The binder covers a patch of a bacterial thioredoxin domain-containing protein where a short strand runs between helices and loops, a surface that mixes acidic side chains, aromatic rings and exposed backbone. All structures and changes in binding described here are predictions, and none has been measured.

The target sequence is: MKNKIIIGSTLLLLLSGCGGGPYKEFAQCLTDANVVMYGTDWCSHCADQKAMFGEDFDYINYVNCDFNADECSAAGVYGYPTWTIDGELLGAGVQTFQTLGKAASCTVPTVVFGQ

The starting binder is a nanobody: DVQLVESGGGLVQPGGSLRLSCAASESIVPRFTMAWYRQGPGEQRELVAVITVRGRTTYADSVKGRFTISRDNAKNMVYLLMSNLRPEDTAVYYCNRRGRYPWGQGTQVTVSS

Numbering runs sequentially along each chain, not by an antibody scheme. Each mutant is made from the baseline, the best design so far, and compared with it.

The first mutant puts tryptophan in place of Arg56, tyrosine in place of Gly99 and tryptophan in place of Tyr101. Arg56, in CDR2, touches target Asp32 and Asn34; in CDR3, Gly99 hydrogen-bonds through its backbone to target Asn64, and Tyr101 rests on target Phe67. These mutations are predicted to disfavor binding. No reliable pose emerges; a ring may not fit where glycine lies against the target, though any of the three could be responsible.

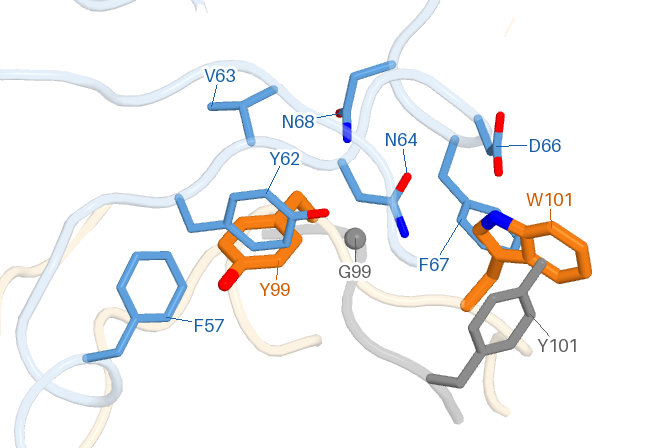
Tyrosine in place of Gly99 and tryptophan in place of Tyr101, overlaid on the earlier pose near target Asn64 and Phe67, with old side chains gray, new ones orange and target residues blue. In every panel, a dashed line is a polar contact in that particular model; only those that persist from model to model count as bonds in the text.

Leucine in place of Arg54 changes a CDR2 residue that forms a salt bridge with target Asp32. This mutant is predicted to perform worse than the baseline. Its placement is uncertain, plausibly because leucine cannot pair with the carboxylate.

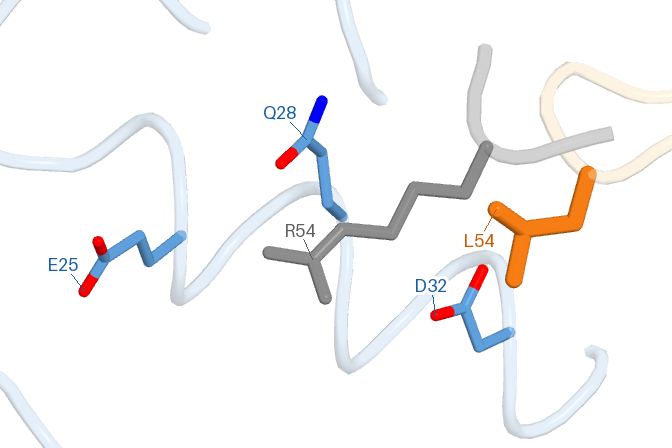
Leucine in place of Arg54, near target Gln28 and Asp32.

Next come methionine in place of Ile28 and methionine in place of Arg100. Ile28, in CDR1, has no steady contact, while Arg100 forms a salt bridge with target Asp58, hydrogen-bonds to the Phe57 backbone and lies against Phe57 and Tyr62. Predicted binding worsens. The complex is poorly defined, perhaps because this baseline relies on the polar contacts of Arg100.

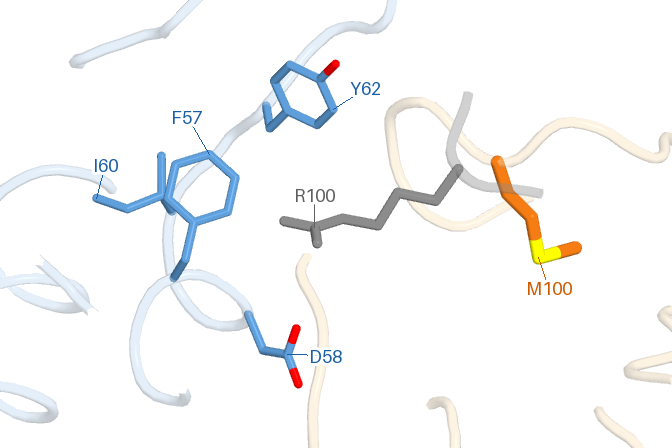
Methionine in place of Arg100, near target Phe57, Asp58 and Tyr62.

Methionine in place of Arg100 is then paired with lysine in place of Arg31, a CDR1 residue also salt-bridged to target Asp58. The pair is expected to disfavor binding. No pose is trustworthy, and changing both partners of Asp58 at once may be the cause.

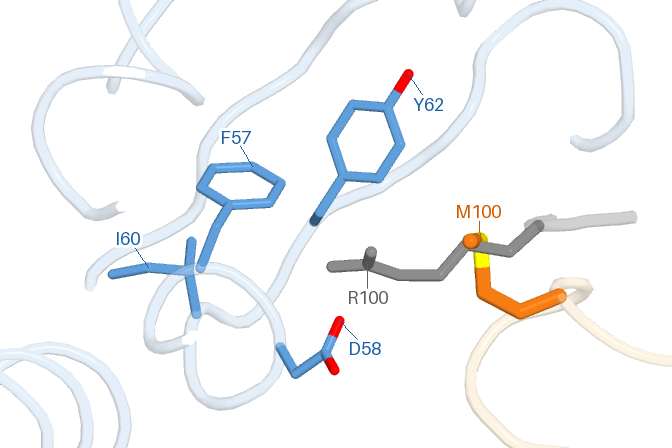
Methionine in place of Arg100, beside target Asp58 and Ile60.

Another mutant has tyrosine in place of Pro30, serine in place of Thr33 and serine in place of Arg98. Pro30 grazes target Tyr59, and Thr33 grazes target Thr31 and Asn61. Arg98 hydrogen-bonds to target Asn61, pairs backbone to backbone with Asn64 and forms a salt bridge with Glu71. The mutant is modelled to do worse than the baseline. It finds no clear position, possibly because serine has neither the reach nor the charge for Glu71.

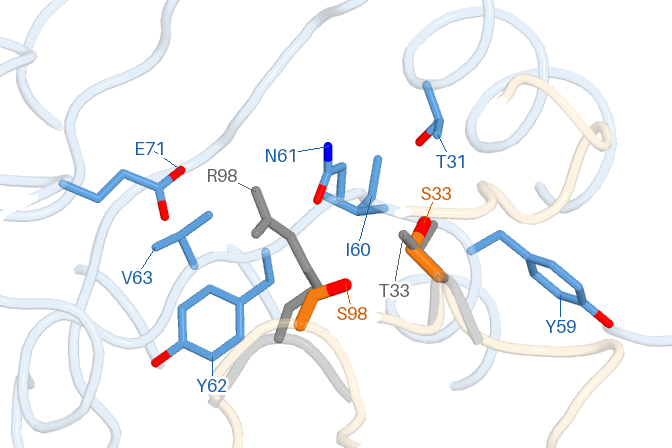
Serine in place of Arg98 and of Thr33, overlaid on the earlier pose near target Thr31, Asn61 and Glu71.

Isoleucine in place of Val53, tyrosine in place of Arg97 and leucine in place of Arg100 come together. Val53 has no steady contact, Arg97 brushes target Tyr62, and Arg100 engages target Phe57, Asp58 and Tyr62. Computed binding worsens. The pose is unresolved; losing two positive charges near an acidic surface is a possible reason.

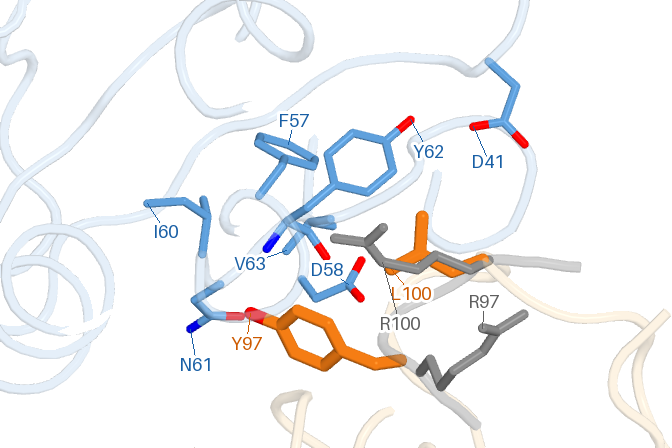
Leucine in place of Arg100 and tyrosine in place of Arg97, overlaid on the earlier pose near target Asp58 and Tyr62.

Glutamate in place of Pro30 and proline in place of Arg98 alter the light touch on target Tyr59 and the bonds to Asn61, Asn64 and Glu71. The combination is predicted to disfavor binding. No dependable pose results. Proline lacks both a charge and a backbone NH, so it probably suits this position poorly.

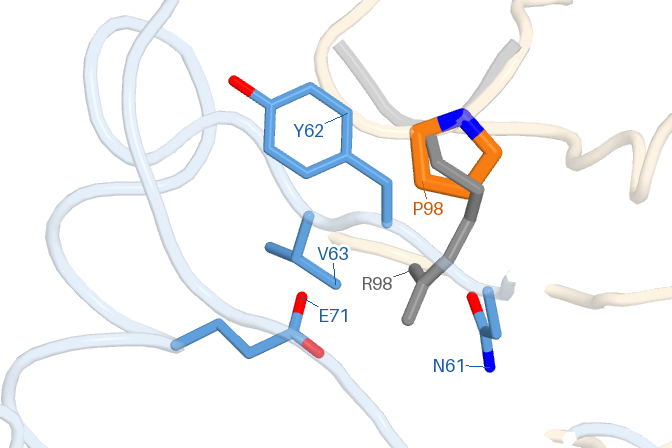
Proline in place of Arg98, overlaid on the earlier pose near target Asn61 and Glu71.

Methionine in place of Ile28 and lysine in place of Arg31 are now combined with asparagine in place of Tyr101. Ile28 has no steady partner, Arg31 pairs with target Asp58, and Tyr101 lies on target Phe67. This mutant is predicted to outperform the baseline, and all three mutations are carried forward. Met28 still has no steady contact, Lys31 only skims target Thr31 and Asp32, and Asn101 hydrogen-bonds to target Asp41. The salt bridge to Asp58 now comes from binder Arg97. These new polar contacts may explain the gain, but no single mutation can be credited.

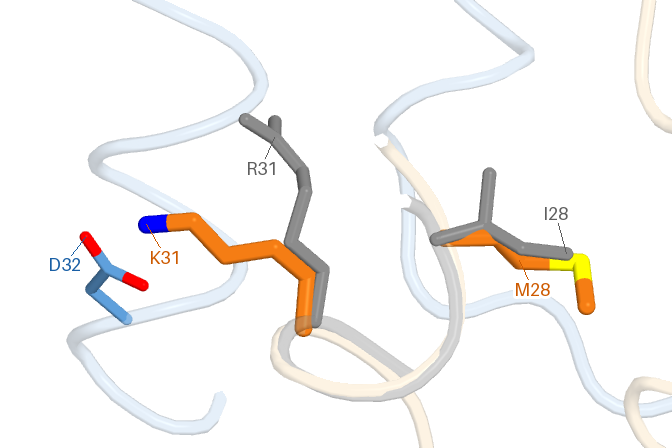
Lysine in place of Arg31 and methionine in place of Ile28, with the old binder overlaid on the new pose near target Asp32.

Asparagine in place of Arg97, tyrosine in place of Arg98 and proline in place of Asn101 rework CDR3. Arg97 holds the side chain and backbone of target Asp58, Arg98 spans target Asn61, Val63, Asn64, Asn68 and Glu71, and Asn101 bonds to target Asp41. Predicted binding worsens sharply. There is no credible pose, probably because three acidic residues lose their partners together.

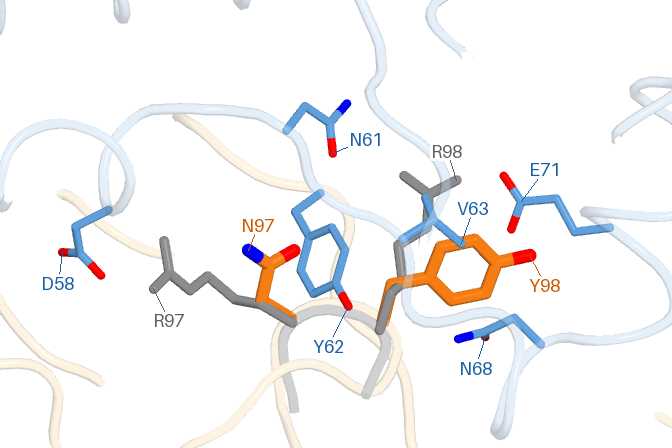
Tyrosine in place of Arg98 and asparagine in place of Arg97, overlaid on the earlier pose near target Asp58 and Glu71.

Methionine in place of Arg100 is tried alone. Here the arginine hydrogen-bonds to the backbone of target Phe57 and Ile60 and leans on Tyr62. The mutation is predicted to disfavor binding strongly. The pose becomes uncertain, suggesting that this baseline needs those hydrogen bonds, which methionine's side chain cannot supply.

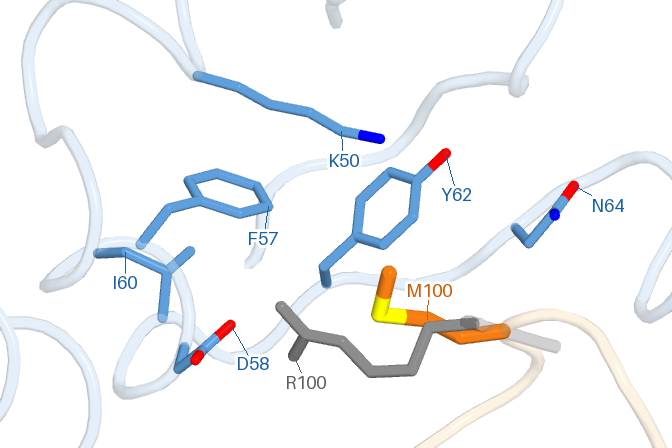
Methionine in place of Arg100, near target Phe57, Ile60 and Tyr62.

Histidine in place of Arg97 and phenylalanine in place of Arg100 change the residues holding target Asp58 and the neighboring backbone. The mutant is expected to perform far worse than the baseline. It has no settled placement; rigid, largely uncharged rings presumably cannot reproduce the arginines' bonds.

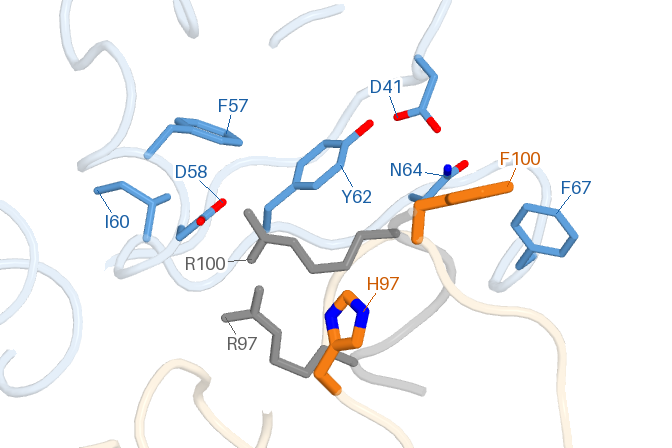
Phenylalanine in place of Arg100 and histidine in place of Arg97, near target Phe57, Asp58 and Ile60.

Leucine in place of Pro30 alters a CDR1 residue that now has no steady target contact. Computed binding improves greatly, and Leu30 joins the baseline. The leucine makes no steady contact either, but Met28 now settles against target Tyr59 and Arg100 regains its salt bridge with target Asp58. The effect seems indirect: removing proline's backbone constraint may let CDR1 fit the surface better.

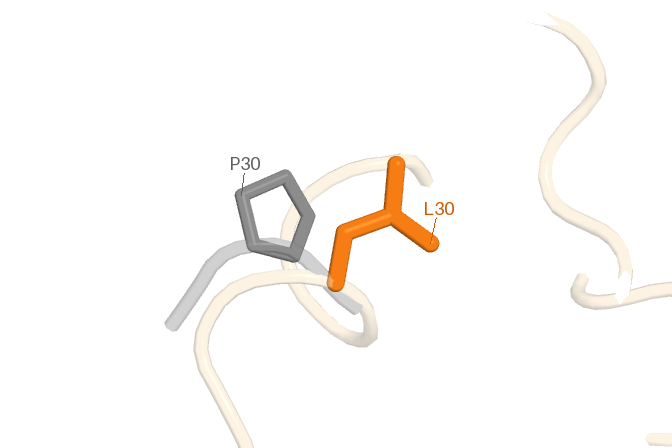
Leucine in place of Pro30, with no target residue close enough to be drawn.

Asparagine in place of Arg97, leucine in place of Arg98 and arginine in place of Asn101 change the partners of target Asp58, Glu71 and Asp41, respectively. They are predicted to disfavor binding heavily. No convincing pose remains, so a new arginine at 101 apparently cannot make up for the two removed.

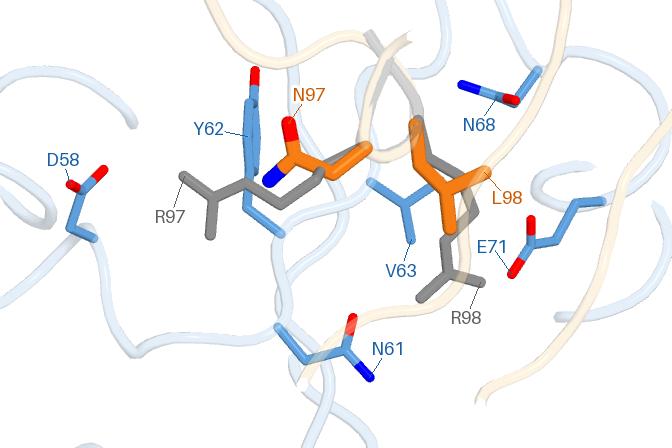
Leucine in place of Arg98 and asparagine in place of Arg97, overlaid on the earlier pose near target Asp58, Val63 and Glu71.

Lysine in place of Met28 and asparagine in place of Gly99 affect the packing on target Tyr59 and the backbone bond to target Asn64. This mutant is modelled to do much worse than the baseline. Its position is unclear; a charge against Tyr59, crowding at 99, or both could be the cause.

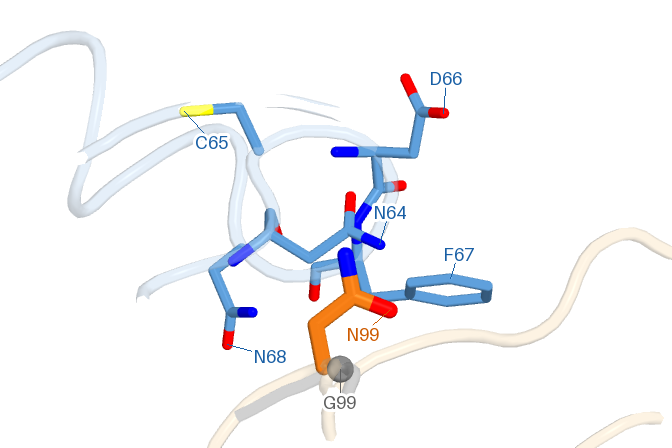
Asparagine in place of Gly99, overlaid on the earlier pose near target Asn64 and Phe67.

Aspartate in place of Glu26 accompanies methionine in place of Arg100. Glu26, in CDR1, has no steady contact, while Arg100 engages target Asp58 and the backbone of Phe57 and Ile60. Predicted binding improves, and both mutations are kept. Asp26 has no steady partner, and Met100 nestles against target Phe57 and Tyr62. Binder Arg97 gives up its salt bridge with Asp58 but takes over the backbone bond to Ile60. Methionine's flexible, nonpolar chain suits aromatic neighbors, yet the same mutation fared badly before. Leu30, Asp26 or both may make the difference, though their contacts do not show how.

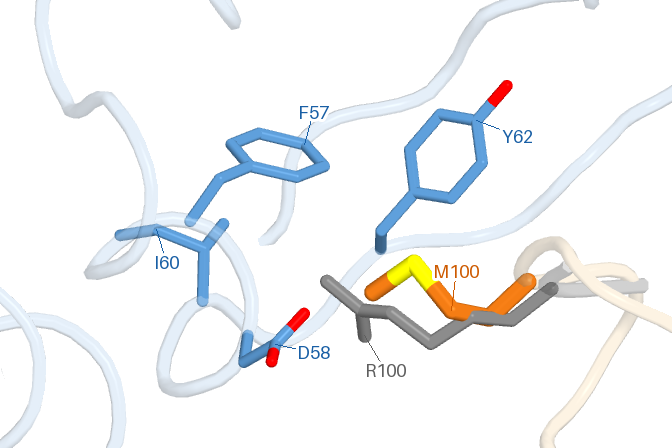
Methionine in place of Arg100, with target Phe57, Asp58, Ile60 and Tyr62.

Lysine in place of Arg97 changes a residue that hydrogen-bonds to the backbone of target Asp58 and Ile60. It is predicted to disfavor binding markedly. No firm pose is found. Since the charge is preserved, the position likely needs arginine's broad guanidinium group to bridge two backbone carbonyls.

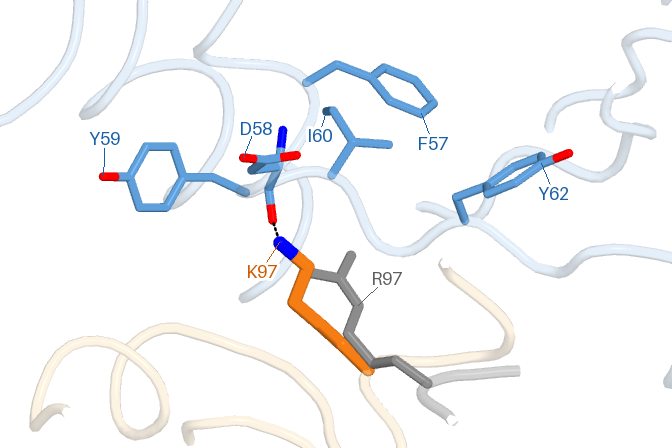
Lysine in place of Arg97, near target Asp58, Tyr59 and Ile60.

The best design carries Asp26, Met28, Leu30, Lys31, Met100 and Asn101. It is predicted to bind far better than the starting nanobody, with a confidently modelled interface.

Its sequence is: DVQLVESGGGLVQPGGSLRLSCAASDSMVLKFTMAWYRQGPGEQRELVAVITVRGRTTYADSVKGRFTISRDNAKNMVYLLMSNLRPEDTAVYYCNRRGMNPWGQGTQVTVSS

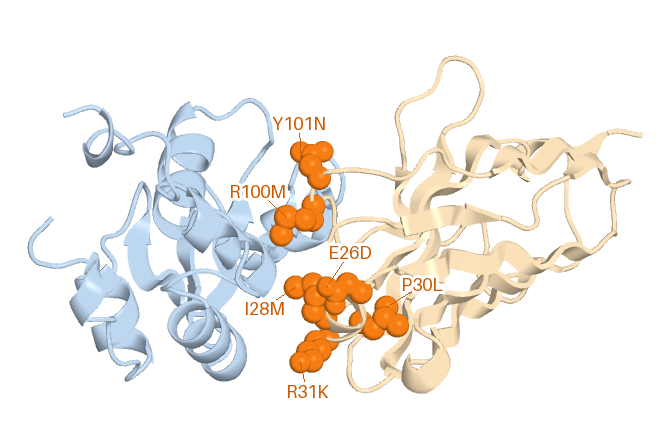
The final complex, with the target pale blue, the binder pale orange and side chains that differ from the start as orange spheres.

The predictions favor a binder whose CDR3 follows the target from Phe57 to Asn64. They favor arginine at binder position 97 for the backbone of target Asp58 and Ile60, arginine at 98 for target Asn61 and Glu71, and glycine at 99 against target Asn64, although 98 and 99 were only changed alongside other positions. Binder Asn101 offers a small polar partner for target Asp41.

Nonpolar side chains cover the target's rings: binder Met28 and Phe32 on Tyr59, Met100 on Phe57 and Tyr62, and framework Tyr37 and Trp103, joined by Arg45, on Phe67. Leucine is favored over proline at binder position 30 despite making no steady contact. The predictions argue against replacing Arg97, even with lysine, against replacing Arg98 or enlarging Gly99, and against methionine at 100 without the accompanying CDR1 changes.